The target is FMN reductase (NADPH) from Bacillaceae.

Target sequence: MKDIVIISASSSPNSRLNGILQFVKEKWTNEGIKVCQVNIGDLPTEALIKSDFSNEEIKEALNKIENSIGVVIAGPVYKASYSGLLKIFLDLIPQNGLKNKVVLPVFIGGTIAHLLSLDYALKPVLSVLGGNHFVTGVYAIDDWVIRDYQNYFSLSNELTERLNKAAEELSEELIWLAVRP

Starting minibinder sequence: SDDDDFSPSTRALLDEAAEVLARAALAEIRRRRGEGPDSDDAVLEKAVLRVAKRIVRKRYRRANQ

Predicted starting complex, target first:
């Protein structure tokens, strides 16, 4: 059983988003926090589109959310919003599936202007799922993440500072939720 | 760290509160993981106590602003 589940809507294993997610996973792992990840793009496409809840990989992904206290919702910004791939997966989460969980949005896009619009688009959807406990999200731009030859990423100092703050905020809320009935 | 801004007696009270918070949080984290109460994870214990100390100090400062 894990403390945090990362839900990633990345469509590519080499995305800049993966550099961001590697950073926070290392930080939490170094603190003894157990993290797992669901890569939506690795789930069976037909099962996702047809809402096949009998599929074992879909069941496993939903169980990771159910059994975690912290939920990272991560993806690219498309059309000033979250991606269709993310929405397909969010539609499979049961009613109240994010109740009593701490949610951390992590997104990356081409321009800062669209990242602010994303927050207003995403939170009502998460709220319908019972998500009402958010930490400050991280909204990055592509230029803050530099890819190298072997899928290693260099993050700007500003992005690193934002990620450290968000990861610390999530850790604090996990501990706080652990002591609040 | 603003720990040097507190009197020794205030620091002792905050540390005691942090230990109580950390112990409760560790018990619940272990329960959710399906681990026994005797689970030995020194890295987690140190991290939880560090965060608990930060939580109680942050709340104290806000209450005294």
């Amino acid at each position: 059983m894990k403390d945090i589940v990362i839900i990633s809507a990345s469509s590519s294993p080499n995305s800049r988003l993966n550099g961001i997610l590697q950073f926070v996973k290392e930080k939490w792992t170094n603190e003894g926090i157990k993290v797992c990840q669901v890569n939506i793009g690795d789930l069976p496409t037909e099962a996702l589109i047809k809402s096949d809840f009998s599929n074992e990989e879909i069941k496993e992904a939903l169980n990771k959310i159910e059994n975690s206290i912290g939920v990272v919702i991560a993806g690219p910004v498309y059309k000033a919003s979250y991606s269709g791939l993310l929405k397909i997966f969010l539609d499979l989460i049961p009613q109240n599936g994010l109740k009593n969980k701490v949610v951390l949005p992590v997104f990356i896009g081409g321009t800062i202007a669209h990242l602010l619009s994303l927050d207003y688009a995403l939170k009502p959807v998460l709220s319908v799922l019972g998500g009402n406990h958010f930490v400050t999200g991280v909204y990055a731009i592509d230029d803050w993440v530099i890819r190298d030859y072997q899928n290693y990423f260099s993050l700007s100092n500003e992005l690193t500072e934002r990620l450290n703050k968000a990861a610390e905020e999530l850790s604090e809320e996990l501990i706080w939720l652990a002591v609040r009935p | 760290s603003d720990d040097d801004d507190f009197s020794p007696s205030t620091r002792a009270l905050l540390d005691e509160a942090a230990e109580v918070l950390a112990r409760a949080a560790l018990a619940e984290i272990r329960r959710r993981r399906g681990e026994g109460p005797d689970s030995d994870d020194a890295v987690l214990e140190k991290a939880v106590l560090r965060v608990a100390k930060r939580i109680v100090r942050k709340r104290y400062r806000r209450a005294n602003q």

All structures and outcomes described here are computed predictions, and none rests on a binding measurement.

Round 1 introduces R33S+R50Q, and the variant ranks worse than the starting design. Each substitution replaces an arginine with a shorter, neutral side chain, one in the binder's first helix and one in its second. Neither design is placed on the target with confidence, so contacts cannot explain the result. The starting design remains the incumbent, the best design so far.

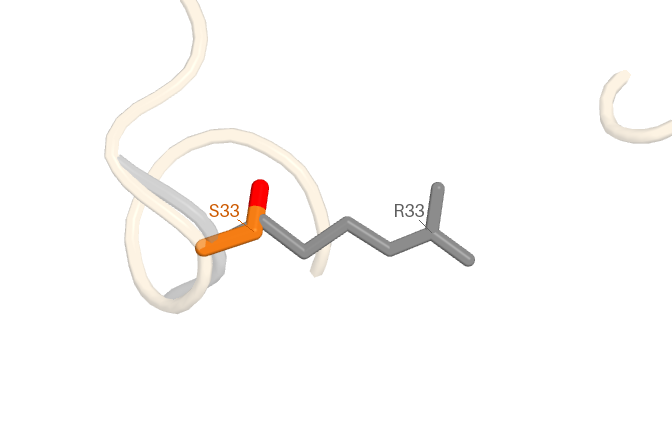
R33S, with the old binder laid onto the new pose and no target residue near enough to draw; close-ups show old side chains in gray, new ones in orange and target residues in blue. Dashes in these pictures mark polar contacts in a single prediction; the discussion ignores those that don't recur across predictions.

In round 2, D38N leaves predicted binding essentially unchanged. The substitution removes a negative charge from the loop between the binder's helices. The incumbent offers no reliable pose for comparison, and Asn38 makes no lasting contact with the target. Asp38 is retained.

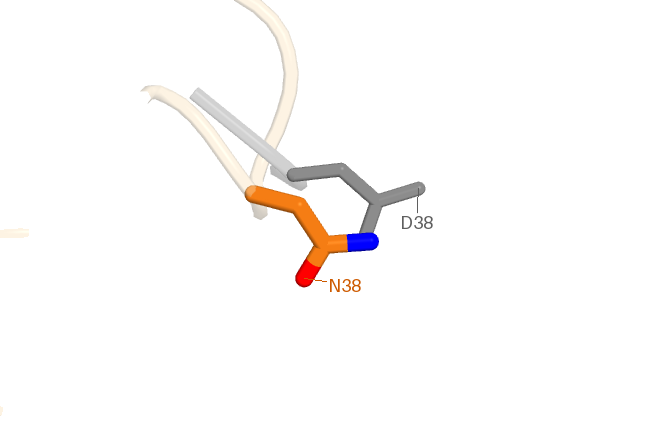
D38N, with no target residue close enough to be drawn.

Round 3 tests V51I in the second helix, and predicted binding is improved. Whereas the valine design has no dependable placement, Ile51 rests against Ser171, Glu172 and Ile175 on a target helix. Isoleucine keeps the branched shape of valine and adds one carbon. That extra reach plausibly lets it meet target Ile175 and the nonpolar parts of the neighboring side chains. The variant becomes the incumbent.

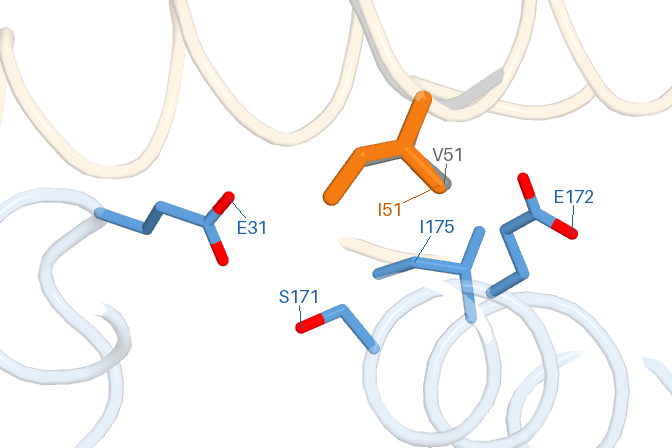
V51I, shown with target Glu31, Ser171, Glu172 and Ile175.

With R59M in round 4, the design is a poorer predicted binder. Arg59, in the second helix, lies against target Trp176. Methionine keeps that contact, and binder Leu21 gains one with target Ile175, so the contacts alone do not account for the decline. One possibility is that arginine's flat, positively charged end suits the surroundings of the tryptophan ring better than a neutral side chain does. Arg59 stays.

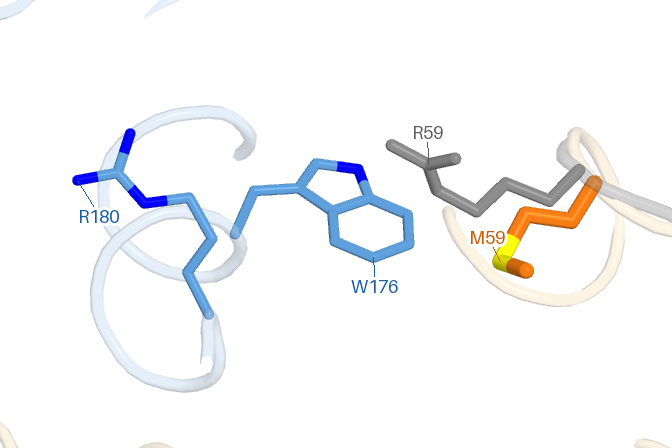
R59M, shown with target Trp176 and Arg180.

Round 5 makes A47G in the second helix, which is predicted to boost binding. Ala47 sits against target Glu31, whereas Gly47 only grazes it. Binder Val43 shifts from Glu31 to target Gly32, and binder Arg50 loses its salt bridge to Glu31. In the first helix, Leu21 gains contact with target Ile175, and Arg32 forms a salt bridge with target Asp3.

Glycine usually destabilizes a helix, but here removing a methyl group may let the binder settle into a better overall fit. A47G is carried forward with V51I.

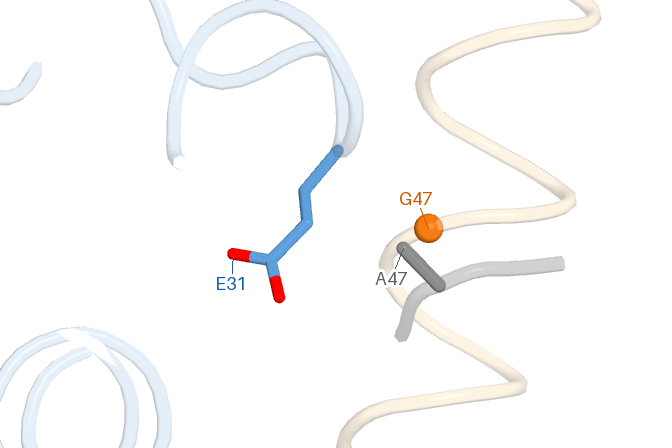
A47G, shown with target Glu31.

D15N, in round 6, produces no appreciable change in predicted binding. Neither aspartate nor asparagine at this position in the first helix holds a persistent contact with the target, which is consistent with the charge mattering little. The incumbent is kept.

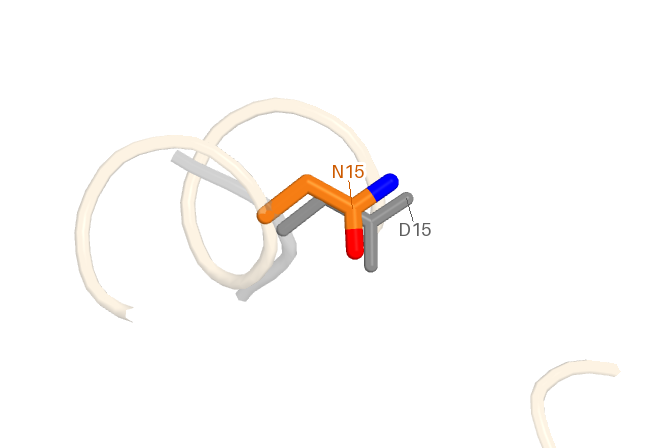
D15N, with no target residue near enough to be drawn.

Round 7 substitutes R32H, and the result is less likely to bind, by the model. Binder Arg32 pairs with target Asp3 and leans on target Ile69, both in loops. Histidine preserves the Ile69 contact but exchanges the salt bridge for hydrogen bonds to the backbone of target Lys2 and Asn67. These apparently do not compensate for losing a long, positively charged side chain near an aspartate. The substitution is dropped.

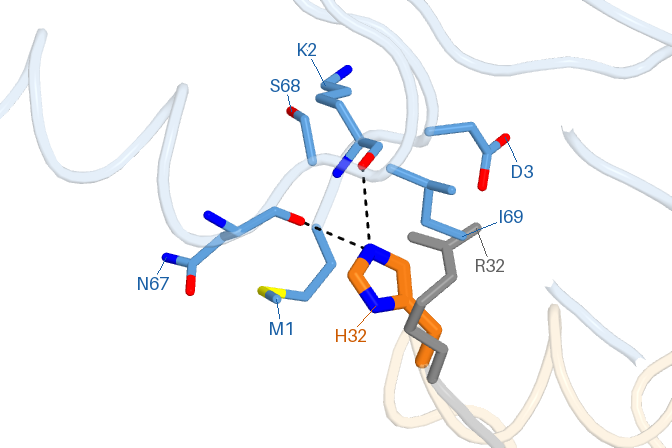
R32H, shown with target Met1, Lys2, Asp3, Asn67, Ser68 and Ile69.

Round 8 combines L21M+A24I in the first helix, and the variant ranks better. Leu21 contacts target Ile175 and Val179, while Met21 contacts Ile175 and Trp176. At position 24, alanine scarcely reaches Val179, but isoleucine packs against it.

The pair thus appears to cover this hydrophobic patch more fully, with the flexible methionine extending to the tryptophan and the isoleucine taking over the valine. Neither substitution is tested alone, so the gain cannot be assigned to one of them. Both join the incumbent.

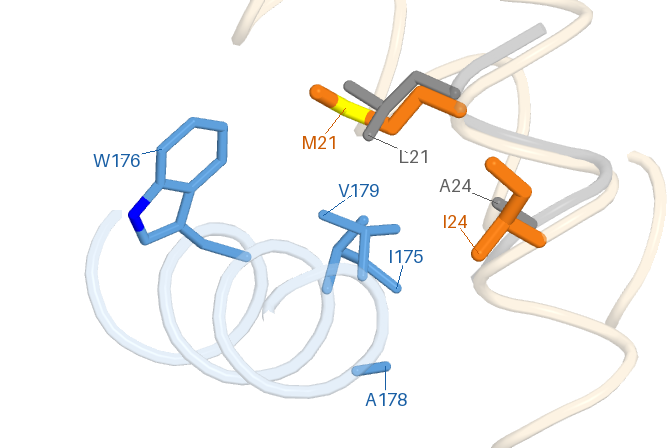
L21M+A24I, shown with target Ile175, Trp176, Ala178 and Val179.

In round 9, R59Y reduces predicted binding. An aromatic ring can in principle stack with a tryptophan, but Tyr59 only brushes target Trp176, against which Arg59 packs. Both methionine and tyrosine lack arginine's charge and long reach, and either difference could underlie the shared outcome. The incumbent keeps its arginine.

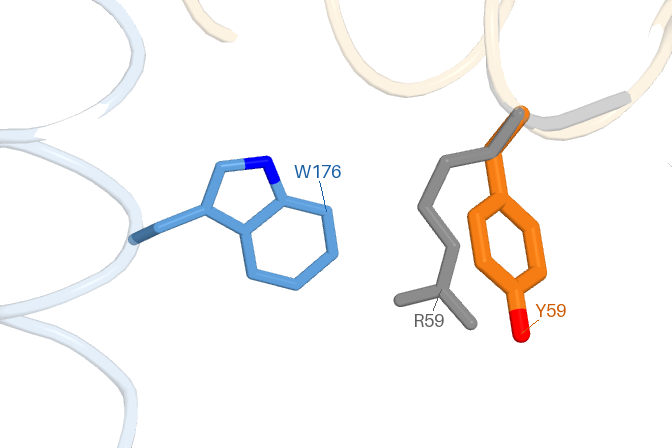
R59Y, shown with target Trp176.

Round 10 reverses a charge in the second helix with R50E, and predicted binding is about the same. Arg50 has only marginal contact with target Asn30 and Glu31, and Glu50 has no consistent contact at all. The position seems too peripheral in this pose for its charge to matter much. The substitution is not adopted.

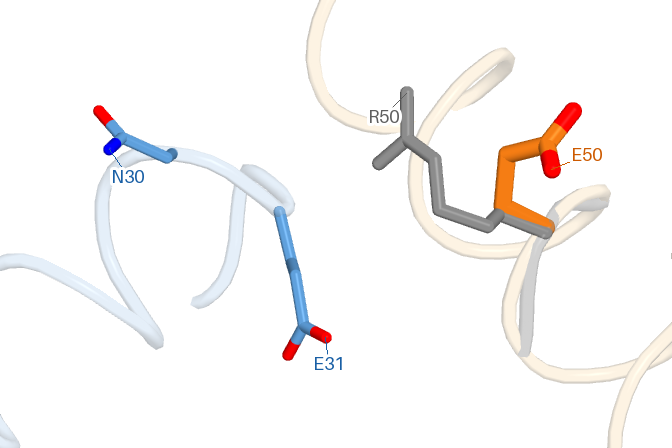
R50E, shown with target Asn30 and Glu31.

V56A+R59Y, in round 11, gives a poorer predicted binder. Position 56 in the second helix stays clear of the target as either valine or alanine. Tyr59 does lie against target Trp176 in this variant, but binder Met21 loses its contact with that residue. The decline agrees with that of R59Y alone, so there is no clear effect to attribute to V56A. Neither substitution is kept.

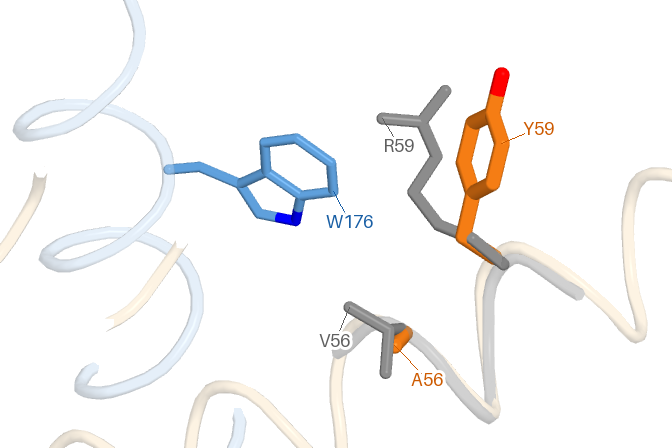
V56A+R59Y, shown with target Trp176.

Round 12 pairs E28L+I51A, and predicted binding is greatly reduced. Position 28 in the first helix contacts target Ala178 as either glutamate or leucine. The visible change is at position 51, where isoleucine spans target Glu31, Ser171, Glu172 and Ile175, while alanine only skims the last two. Binder Val43 gains contact with Glu31, but Ala25 separates from target Ile175, Ile55 from Trp176 and Lys58 from Glu172.

Removing a central hydrophobic side chain probably loosens the packing around it, although a contribution from E28L cannot be excluded. The incumbent stands.

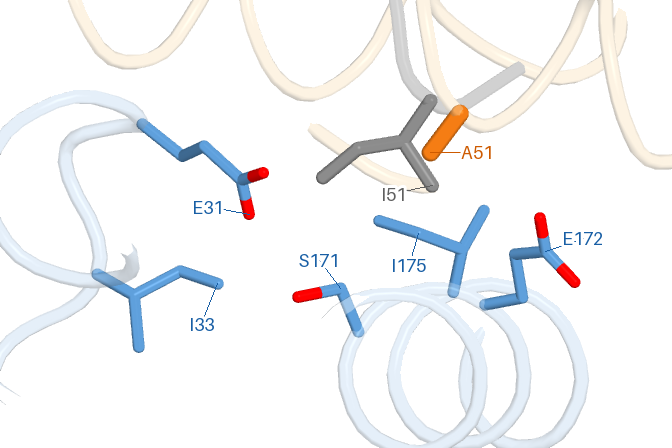
I51A, shown with target Glu31, Ile33, Ser171, Glu172 and Ile175.

In round 13, D40S+R59Y ranks worse than the incumbent. Position 40, in the binder's loop, makes no sustained target contact before or after the substitution. Tyr59 fails to maintain the contact that arginine has with target Trp176. Since R59Y is unfavorable by itself, it could account for the result, and the effect of D40S is unresolved. Both are discarded.

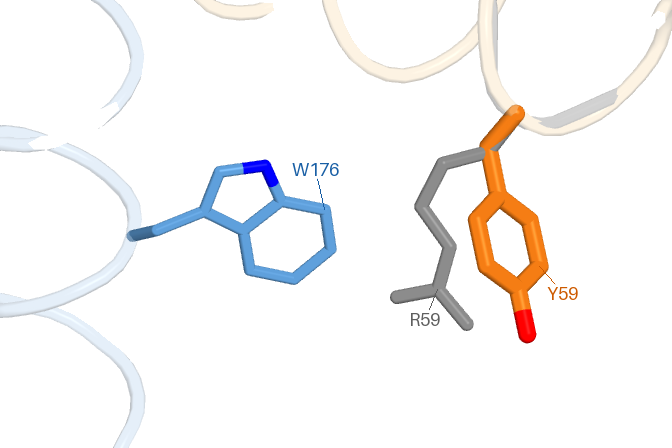
R59Y, shown with target Trp176.

Round 14 tests I51L, which is predicted to diminish binding. Leucine retains the contacts with target Ser171 and Ile175 but gives up those with Glu31 and Glu172. Binder Arg54 also stops packing against Glu172, and a restored salt bridge between binder Arg50 and target Glu31 does not make up the difference.

Leucine and isoleucine are the same size but branch at different carbons. Together with the valine and alanine variants, this suggests that the site selects for shape as well as bulk. Ile51 is retained.

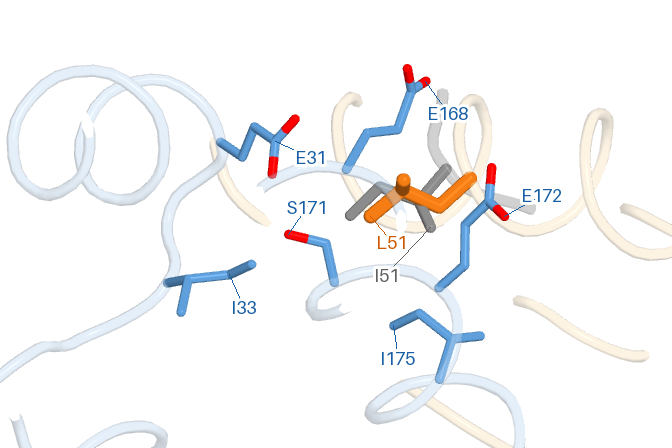
I51L, shown with target Glu31, Ile33, Glu168, Ser171, Glu172 and Ile175.

With I55V+R59Y in round 15, the design is far less likely to bind, by the model. Ile55, in the second helix, contacts target Glu172, Ile175 and Trp176, whereas the shorter valine no longer reaches Ile175. Position 59 stays against Trp176 as tyrosine. The drop exceeds that for R59Y alone, which suggests that shortening residue 55 adds a penalty of its own, at least alongside Tyr59. The incumbent is unchanged.

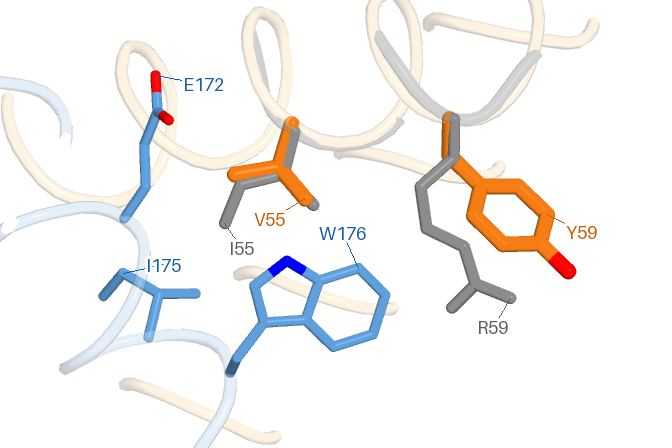
I55V+R59Y, shown with target Glu172, Ile175 and Trp176.

The best design overall is the one from round 8, carrying L21M+A24I+A47G+V51I. It ranks far better than the starting design and has a confidently predicted interface.

Final minibinder sequence: SDDDDFSPSTRALLDEAAEVMARIALAEIRRRRGEGPDSDDAVLEKGVLRIAKRIVRKRYRRANQ

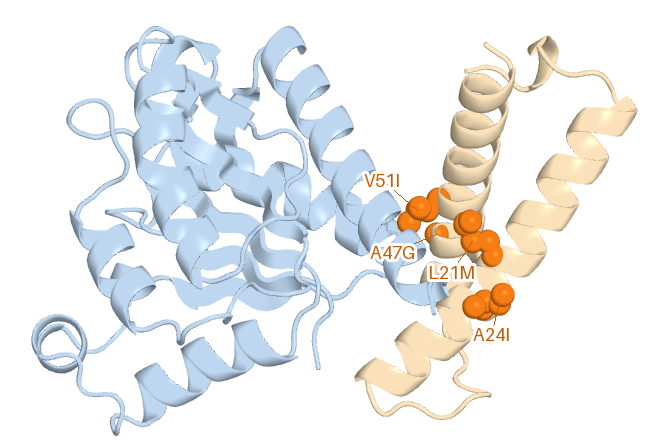
The final complex, with the target in pale blue, the binder in pale orange and the side chains that differ from the start as orange spheres.

For this target, the predictions favor close hydrophobic packing around Ile175, Trp176 and Val179, supplied by both binder helices. Met21, Ala25, Val48, Ile51 and Ile55 converge on target Ile175, and Ile24 covers Val179. Isoleucine is the best residue tried at position 51 and also appears preferable to valine at 55. Methionine at 21 and isoleucine at 24 are favored as a pair. Position 47, facing target Glu31, does better as glycine than as alanine, with binder Val43 and Leu44 resting on the adjacent target Gly32.

Around this core, the predictions favor long, positively charged side chains. Arginine is preferred at 59, beside target Trp176, and at 32, beside target Ile69. In the final model, the salt bridge to target Asp3 comes from Arg33 rather than Arg32, so the exact pairing there is uncertain. Binder Arg54 and Lys58 form salt bridges with target Glu172, and binder Glu35 pairs with target Lys34, although no round tests these positions.

The substitutions to avoid, by these predictions, are a smaller or differently branched residue at 51, methionine or tyrosine at 59, histidine at 32 and probably a shorter residue at 55. The charge changes tried at positions 15, 38 and 50, which have little or no target contact, bring no predicted gain.